Biochemist: The target is a type II toxin-antitoxin system RelE/ParE family toxin from Aeromicrobium sp.

Target sequence: MSDFRLSSAAEDGIVNILRQSHEVFGERVRLAYEALLTTSLHDAARHRDQPDIAIRRPELGDDVYVWHLRRSRDRSPGGAVKQPRHFVVYKIERDTILIGRVLHDSMELSRHFDDTAWE

Starting minibinder: DERERREREFKARIIRLLRELLLALRAIMDGGGSSDDEEYEAALREYEKASERLKRAFLRWYDFERQQRQERS

Predicted starting complex, target first:
């Protein structure tokens, strides 16, 4: 089950999303974001066995993909996040899913993504 | 320094518990085709336990931050 890794930037992004959701919307919404994020990481990891679900973003690098959290909304327990605004940026090396960033969809990708994102 | 160290410790705990939540979620979703309702319900209970642990970790971090701000003001 250790078939995916979170970069330091991805960890920071996840924590910030959860803390901000609590500060702005309260605990119930944060719990829904916890469920949505874990469901989204699970769904993105399915790429390893089902590559037809992948959405490429080659402008960010070779074999770079995205998974918008809205794609996991209906599979997420709890269901309180009606319009998720984040996406996961990831790539696959061998059998490992590398999560580089979790970003708000209003951000310019080239400004927030560089070579250190995968570390 | 000490404050930054405590924040890193809280963050690391959140990430570890989030990984545990993900594992519990996978047990539900990968076993959802099972015909055994007791296994499904047990997996749901494990997810709820993992979710509760993650909730407590966030609440402890929020309490720590509030105490720090009150002591500094």
């Amino acid at each position: 089950m250790s078939d995916f890794r979170l970069s330091s930037a991805a960890e920071d992004g996840i924590v910030n999303i959860l803390r901000q959701s609590h500060e702005v919307f309260g605990e119930r919404v944060r719990l829904a974001y916890e469920a949505l994020l874990t469901t989204s990481l699970h769904d993105a990891a399915r790429h390893r066995d089902q590559p037809d679900i992948a959405i490429r973003r080659p402008e960010l690098g070779d074999d770079v993909y995205v998974w918008h959290l809205r794609r996991s909304r209906d599979r997420s327990p709890g269901g309180a996040v009606k319009q998720p605004r984040h996406f996961v940026v990831y790539k696959i090396e061998r059998d490992t899913i590398l999560i580089g960033r979790v970003l708000h969809d209003s951000m310019e990708l080239s400004r927030h993504f560089d070579d250190t994102a995968w570390e | 320094d000490e404050r930054e160290r405590r924040e890193r410790e809280f963050k690391a705990r959140i990430i570890r518990l989030l990984r545990e939540l993900l594992l519990a979620l996978r047990a539900i979703m990968d076993g959802g085709g099972s015909s055994d309702d007791e296994e499904y319900e047990a997996a749901l209970r494990e997810y709820e336990k993992a979710s509760e642990r993650l909730k407590r970790a966030f609440l402890r971090w929020y309490d720590f931050e509030r105490q720090q701000r009150q002591e500094r003001s």

Structural biologist: Every structure and outcome here is computed by a prediction model, with no binding measured.

Biochemist: What does the first trial, Leu18Ile/Asp30His/Tyr47Val/Tyr62Ala, do to the binder?

Structural biologist: In its first helix, Leu18 packs against the target's Ile14 and Thr38, and Asp30 hydrogen-bonds to His42. In its second, Tyr47 touches the target's Pro77 and Tyr62 its His22. Predicted affinity decreases sharply. The binder cannot be placed reliably, so no single edit can be blamed.

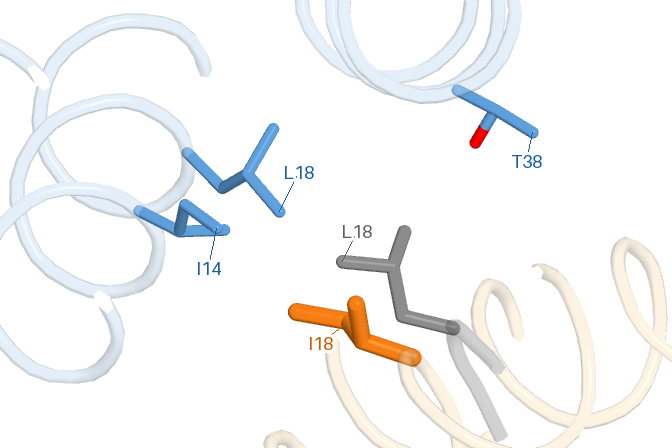
Leu18Ile near the target's Ile14, Leu18 and Thr38, with the old side chain gray, the new one orange and target residues blue. Here and below, any dashes link polar atoms that lie close in one sampled model; the description keeps to bonds found in a majority of the models.

Biochemist: And Arg19Ser/Arg26Val/Tyr47Ala/Phe58Tyr?

Structural biologist: Arg19 rests on the target's Phe4, Arg26 on His42 and Tyr47 on Pro77, while Phe58, in the second helix, lies against the target's Leu18, Arg19 and Arg30. This is predicted to be strongly deleterious. No dependable complex emerges, perhaps because several long side chains shrink together.

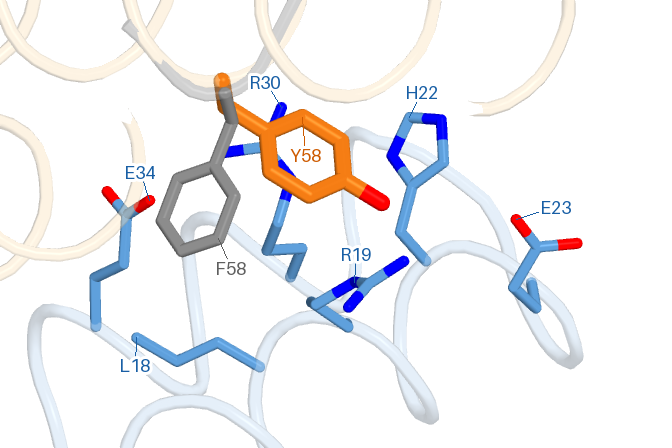
Phe58Tyr, laid onto the earlier design's pose, near the target's Leu18, Arg19, His22 and Arg30.

Biochemist: What about Ile15Tyr/Arg19Ile/Leu25Tyr/Ser51Lys?

Structural biologist: Ile15 contacts the target's Glu11 and Val15, Arg19 its Phe4, and Leu25 its Thr38, Thr39 and Pro77. Ser51 only grazes its Leu31 and Glu34. The variant is predicted to bind far more weakly, and its placement is too uncertain to show why.

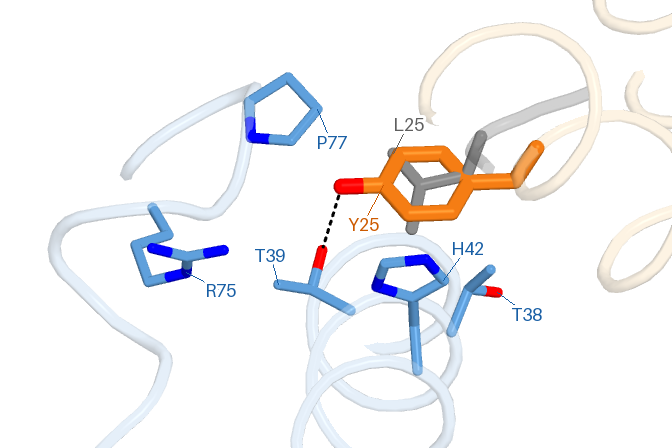
Leu25Tyr beside the target's Thr38, Thr39, His42 and Pro77.

Biochemist: How does Leu21Val/Leu22Ile/Tyr62Ala/Glu65Gln fare?

Structural biologist: Leu21 lies on the target's Glu34 and Thr38, and Leu22 among its Phe4, Thr38, Leu41 and His42. Tyr62 touches its His22, and Glu65 pairs with its Arg19. Predicted affinity decreases, with no trustworthy pose. Beta-branched valine and isoleucine suit helices less well than leucine, which may contribute.

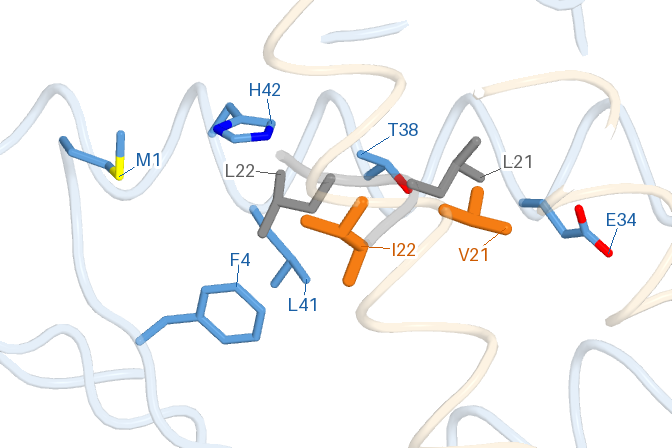
Leu22Ile and Leu21Val near the target's Phe4, Glu34, Thr38, Leu41 and His42.

Biochemist: And Ile15Lys/Arg26Gly/Met29Leu/Phe58Val?

Structural biologist: Ile15 meets the target's Glu11 and Val15, Arg26 its His42, Met29 its Thr39, His42 and Arg75, and Phe58 its Leu18, Arg19 and Arg30. The modelled interface deteriorates badly, leaving no clear docking position. Glycine could loosen the helix and valine leave a gap, but neither is isolated here.

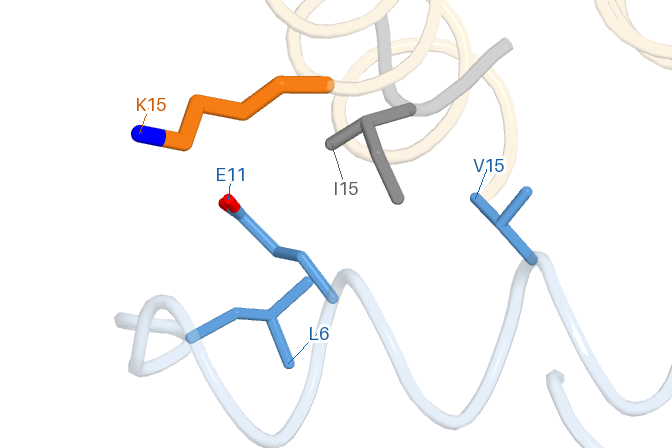
Ile15Lys near the target's Leu6, Glu11 and Val15.

Biochemist: What does Met29Trp do alone?

Structural biologist: Met29, late in the first helix, touches the target's Thr39, His42 and Arg75. The edit is expected to enhance affinity and joins the incumbent. Tryptophan still packs on Thr39 and His42 and hydrogen-bonds to the Arg75 backbone, which methionine cannot do as a donor. That may outweigh the lost bond between the binder's Asp30 and the target's His42.

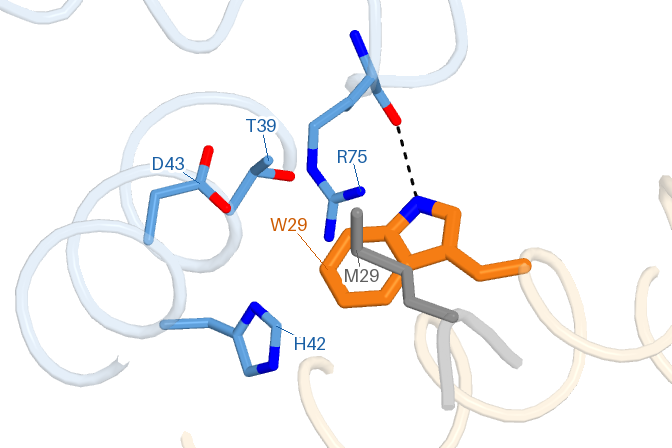
Met29Trp with the target's Thr39, His42, Asp43 and Arg75.

Biochemist: What follows from Arg19Trp/Leu22Arg/Leu25Glu/Lys55Arg?

Structural biologist: Arg19 now contacts the target's Asp3 and Phe4, Leu22 its Phe4, Thr38 and His42, and Leu25 its Thr38 and Pro77. Lys55 pairs with its Glu27. The combination is predicted to be neutral and is not kept. Arg22 retains only Thr38, and Glu25 and Arg55 hardly reach the target. Trp19, however, covers the target's Phe4, Thr38 and Leu41, possibly taking over Leu22's nonpolar role.

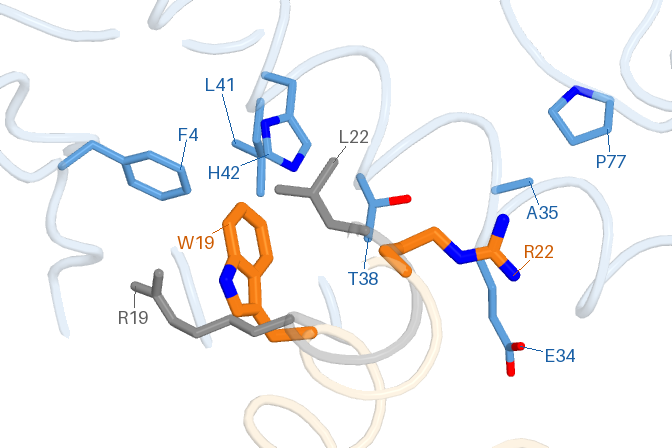
Arg19Trp and Leu22Arg near the target's Phe4, Thr38, Leu41 and His42.

Biochemist: And Arg19Thr/Leu22Thr/Lys55Glu/Trp61Phe?

Structural biologist: Arg19 and Leu22 flank the target's Phe4, Lys55 forms a salt bridge with its Glu27, and Trp61 lies on its Val15 and Arg19. This is expected to reduce affinity greatly, and no reliable pose remains. Short threonines may leave Phe4 uncovered, and Glu55 could repel Glu27.

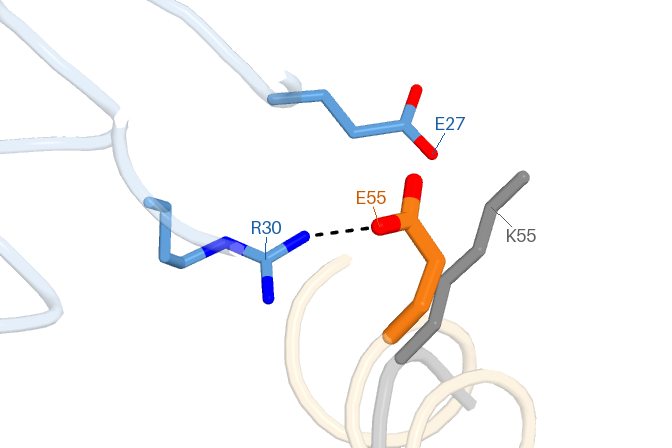
Lys55Glu near the target's Glu27 and Arg30.

Biochemist: What about Ile15Lys by itself?

Structural biologist: In the incumbent, Ile15 packs against the target's Leu6, Glu11 and Val15. Predicted affinity decreases steeply, and the binder's position becomes uncertain. In this background, a charged side chain apparently cannot replace that nonpolar packing.

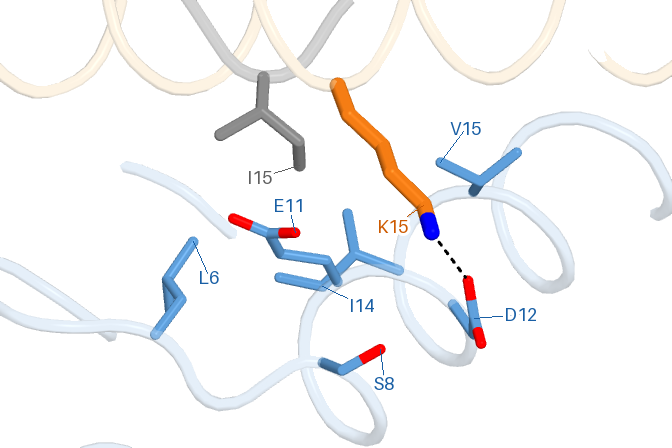
Ile15Lys among the target's Leu6, Glu11, Asp12 and Val15.

Biochemist: And Phe58Val by itself?

Structural biologist: The ring spans the target's Leu18, Arg19 and Arg30. The modelled interface deteriorates greatly. Valine still touches Leu18 and Arg30 but loses Arg19. It is probably too small for this site, where a flat ring can cover both a leucine and the arginines' aliphatic stems.

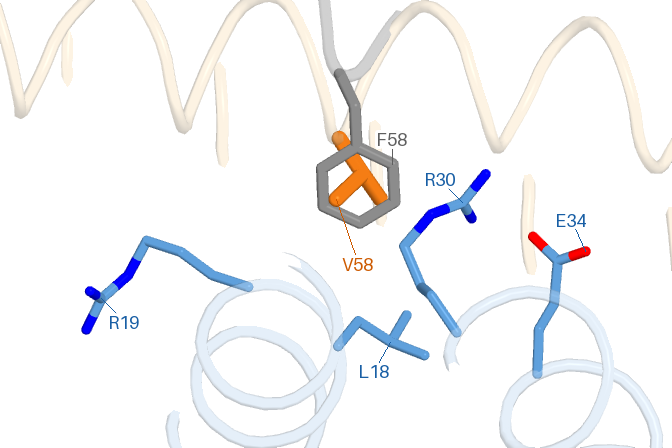
Phe58Val with the target's Leu18, Arg19, Arg30 and Glu34.

Biochemist: How about Ile15Lys/Trp29Leu/Lys55Ser/Leu59Arg?

Structural biologist: Ile15 sits on the target's Leu6, Glu11 and Val15, Trp29 meets its Thr39, His42 and Arg75, and Lys55 pairs with its Glu27. Leu59, in the second helix, has no stable partner. The set is predicted to be beneficial, and this design becomes the incumbent.

Lys15 forms a salt bridge with the target's Asp12, replacing one from the binder's Lys11. Arg59 takes over the target's Glu27, Ser55 hydrogen-bonds to its Arg30, and Leu29 keeps Thr39 and His42. Lys15 was deleterious in the predictions when alone, so its effect seems to depend on the accompanying edits.

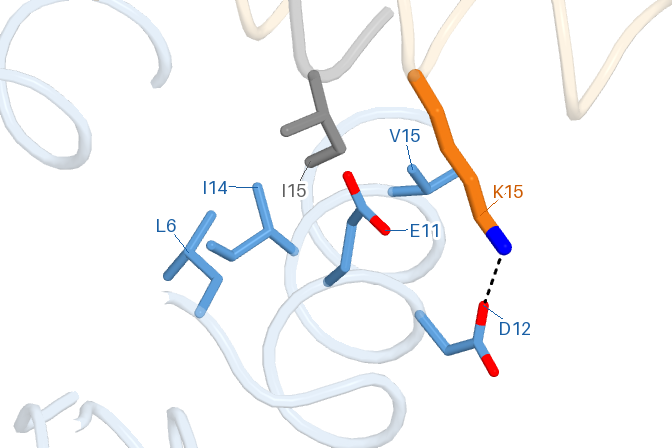
Ile15Lys near the target's Leu6, Glu11, Asp12 and Val15.

Biochemist: What does Leu54His do?

Structural biologist: Leu54, in the second helix, packs against the target's Glu34. The variant is predicted to bind much more weakly. Histidine keeps that contact and even adds a hydrogen bond, so the contacts do not explain the result. Perhaps a polar ring is costly in a partly buried position.

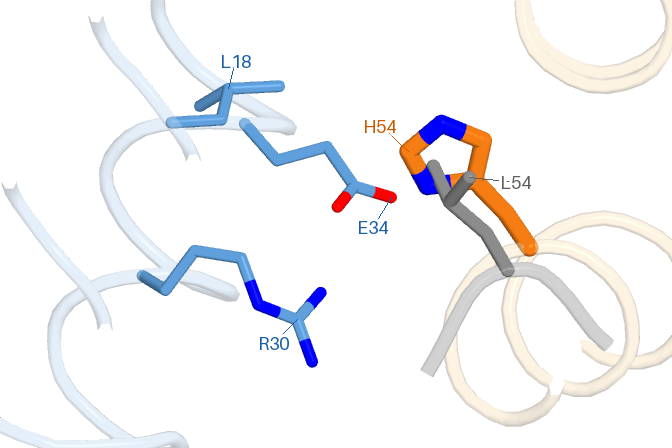
Leu54His near the target's Leu18, Arg30 and Glu34.

Biochemist: And Lys11Met/Leu22Tyr/Leu25Phe/Tyr62His?

Structural biologist: Lys11 now lacks a steady partner. Leu22 touches the target's Phe4, Thr38 and Leu41, with a backbone hydrogen bond to His42. Leu25 lies on its Thr38, Thr39, His42 and Pro77, and Tyr62 on its Glu23. The modelled interface improves, and all four edits enter the incumbent.

Met11 packs on the target's Val15, Tyr22 additionally reaches its Leu6, Phe25 keeps leucine's partners, and His62 just brushes its His22. The binder's Glu7 gains a salt bridge to the target's Arg19 as Glu65 loses one. Fuller nonpolar packing is a plausible cause, though the credit cannot be divided.

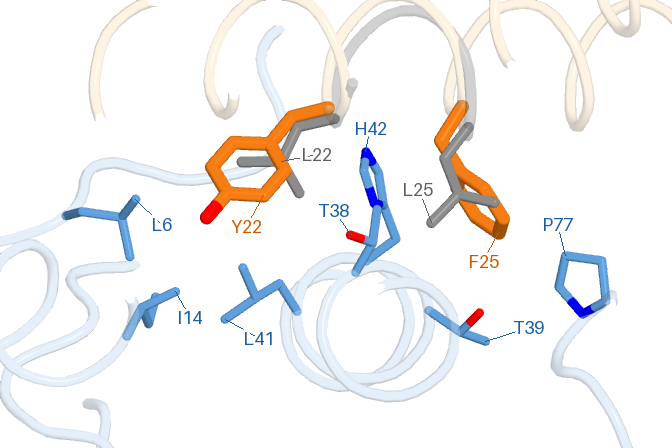
Leu22Tyr and Leu25Phe with the target's Leu6, Thr38, Thr39, Leu41, His42 and Pro77.

Biochemist: What about Arg19Tyr?

Structural biologist: The binder's Arg19 now forms a salt bridge with the target's Glu11. The edit is expected to reduce affinity. Tyr19 finds no lasting contact, and nearby Tyr22 loses the target's Leu6, Leu41 and His42. In this design, the charge pair may help seat the first helix.

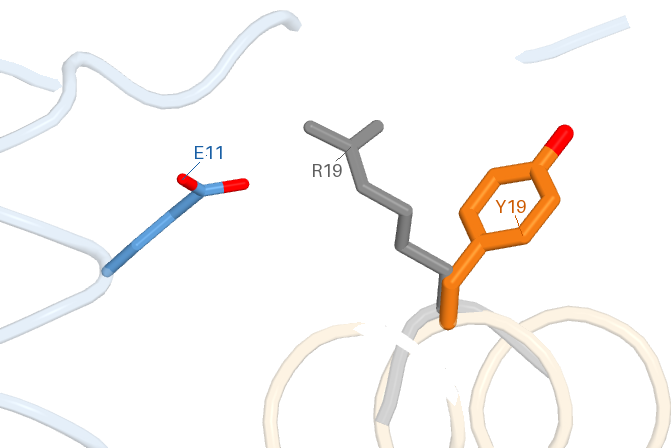
Arg19Tyr near the target's Glu11.

Biochemist: And Phe25Tyr/Leu54Phe/Phe58Leu/Arg59Gln?

Structural biologist: Phe25 covers the target's Thr38, Thr39, His42 and Pro77, and Leu54 skims its Arg30 and Glu34. Phe58 contacts its Leu18, Arg19, His22 and Arg30, while Arg59 pairs with its Glu27. Predicted affinity decreases by a wide margin.

Tyr25 hydrogen-bonds to the target's Thr39 but loses Pro77. Leu58 gives up its His22 and Leu18, the latter now touching Phe54. Gln59 trades the salt bridge for a hydrogen bond to His22. The new bonds apparently cannot repay the lost packing and charge pairing.

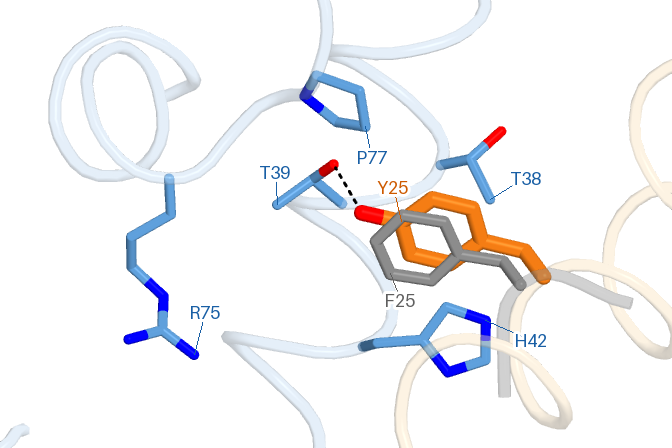
Phe25Tyr beside the target's Thr38, Thr39, His42 and Pro77.

Biochemist: How does Glu7Val/Phe10Ile/Leu21Phe/Phe58Met fare?

Structural biologist: Glu7, Phe10 and Phe58 all contact the target's Arg19, Glu7 through a salt bridge, and Leu21 touches its Glu34. The combination is predicted to be highly deleterious. With no credible pose, I can only suggest that Arg19 is stripped of its partners.

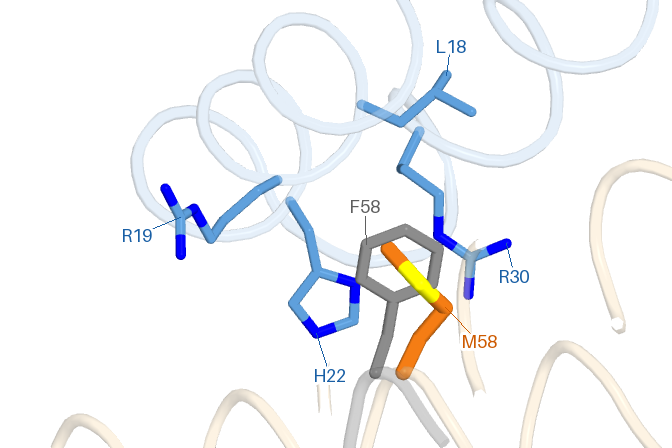
Phe58Met, laid onto the earlier design's pose, near the target's Leu18, Arg19, His22 and Arg30.

Biochemist: And Gly33Asp?

Structural biologist: Gly33, at the end of the first helix, has no consistent target contact. Predicted affinity is essentially unchanged, and the incumbent stays. Aspartate finds no partner either, presumably because it lies outside the interface.

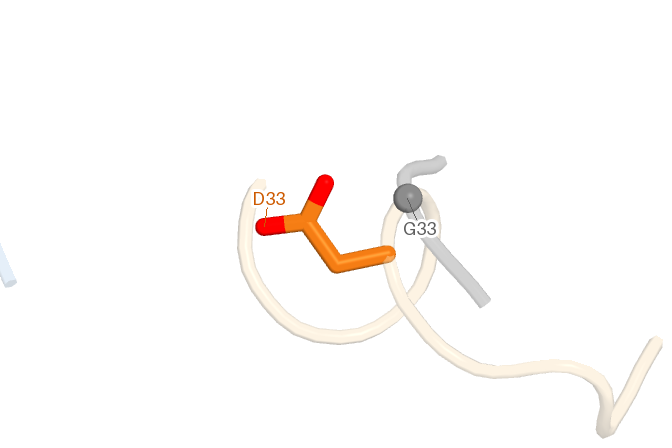
Gly33Asp, with no target residue close enough to draw.

Biochemist: What does Leu54His do in the present incumbent?

Structural biologist: Here Leu54 only grazes the target's Arg30 and Glu34. Again the modelled interface deteriorates severely, this time without a reliable pose. Such faint contacts do not account for that, and leucine may instead support packing between the binder's own helices.

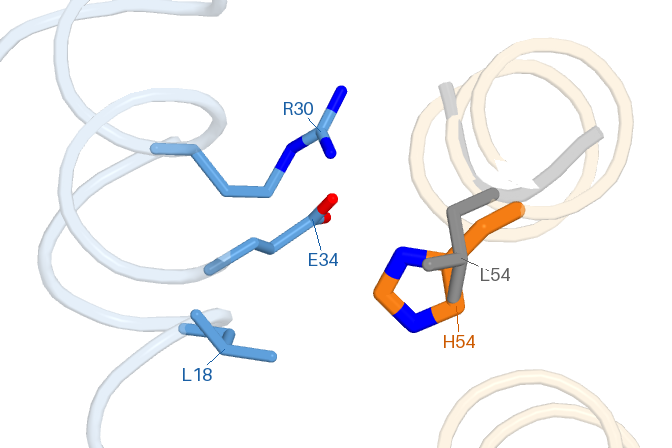
Leu54His beside the target's Leu18, Arg30 and Glu34.

Biochemist: And Phe10Trp/Phe25Thr/Phe58Val/His62Lys?

Structural biologist: Phe10 rests on the target's Arg19, Phe25 spans its Thr38, Thr39, His42 and Pro77, and Phe58 its Leu18, Arg19, His22 and Arg30. His62 brushes its His22. The variant is predicted to bind far more weakly.

Trp10 loses contact, Thr25 retains only the target's Thr38, with a hydrogen bond, and Val58 only its His22 and Arg30. Lys62 gains a salt bridge to its Glu23, probably too little to offset the lost aromatic packing.

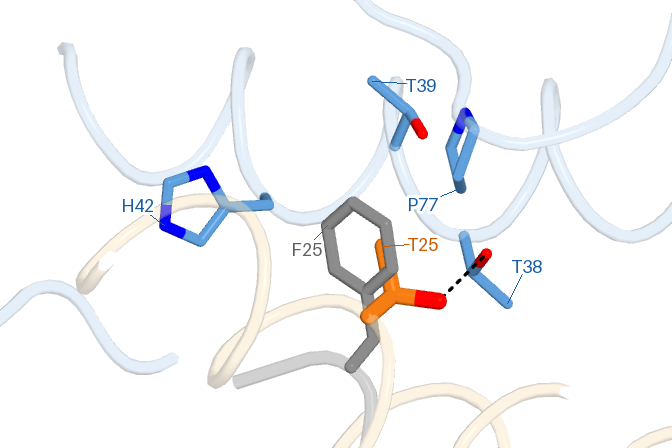
Phe25Thr near the target's Thr38, Thr39, His42 and Pro77.

Biochemist: Which design is best overall?

Structural biologist: The incumbent, carrying Lys11Met/Ile15Lys/Leu22Tyr/Leu25Phe/Met29Leu/Lys55Ser/Leu59Arg/Tyr62His relative to the start. It is predicted to bind far more tightly than the starting design, with a confidently modelled interface.

Final sequence: DERERREREFMARIKRLLRELYLAFRAILDGGGSSDDEEYEAALREYEKASERLSRAFRRWHDFERQQRQERS

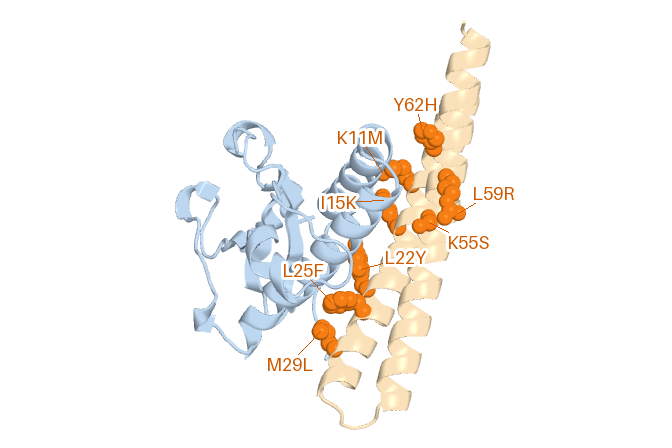
The whole final complex, with the target pale blue, the binder pale orange and side chains that differ from the start as orange spheres.

Biochemist: So what does this target want from a binder?

Structural biologist: The predictions favor broad packing from both helices. In the first, Tyr22 covers the target's Phe4, Leu6, Thr38 and Leu41, and Phe25 its Thr38, Thr39, His42 and Pro77. Nonpolar Met11 and Leu29 meet its Val15 and His42. In the second, Phe58 spans the target's Leu18, Arg19, His22 and Arg30, and every variant replacing it is predicted to bind much more weakly.

Around that packing, they favor complementary charges: the binder's Arg19 with the target's Glu11, Arg26 with Asp3, Arg59 with Glu27, and Glu7 with the target's Arg19. Lys15 pairs with the target's Asp12, but is favored only alongside other edits.

They argue against shrinking Phe58, putting histidine in place of Leu54, or exchanging Arg19 for tyrosine, and suggest that a new hydrogen bond or salt bridge seldom makes up for lost aromatic packing.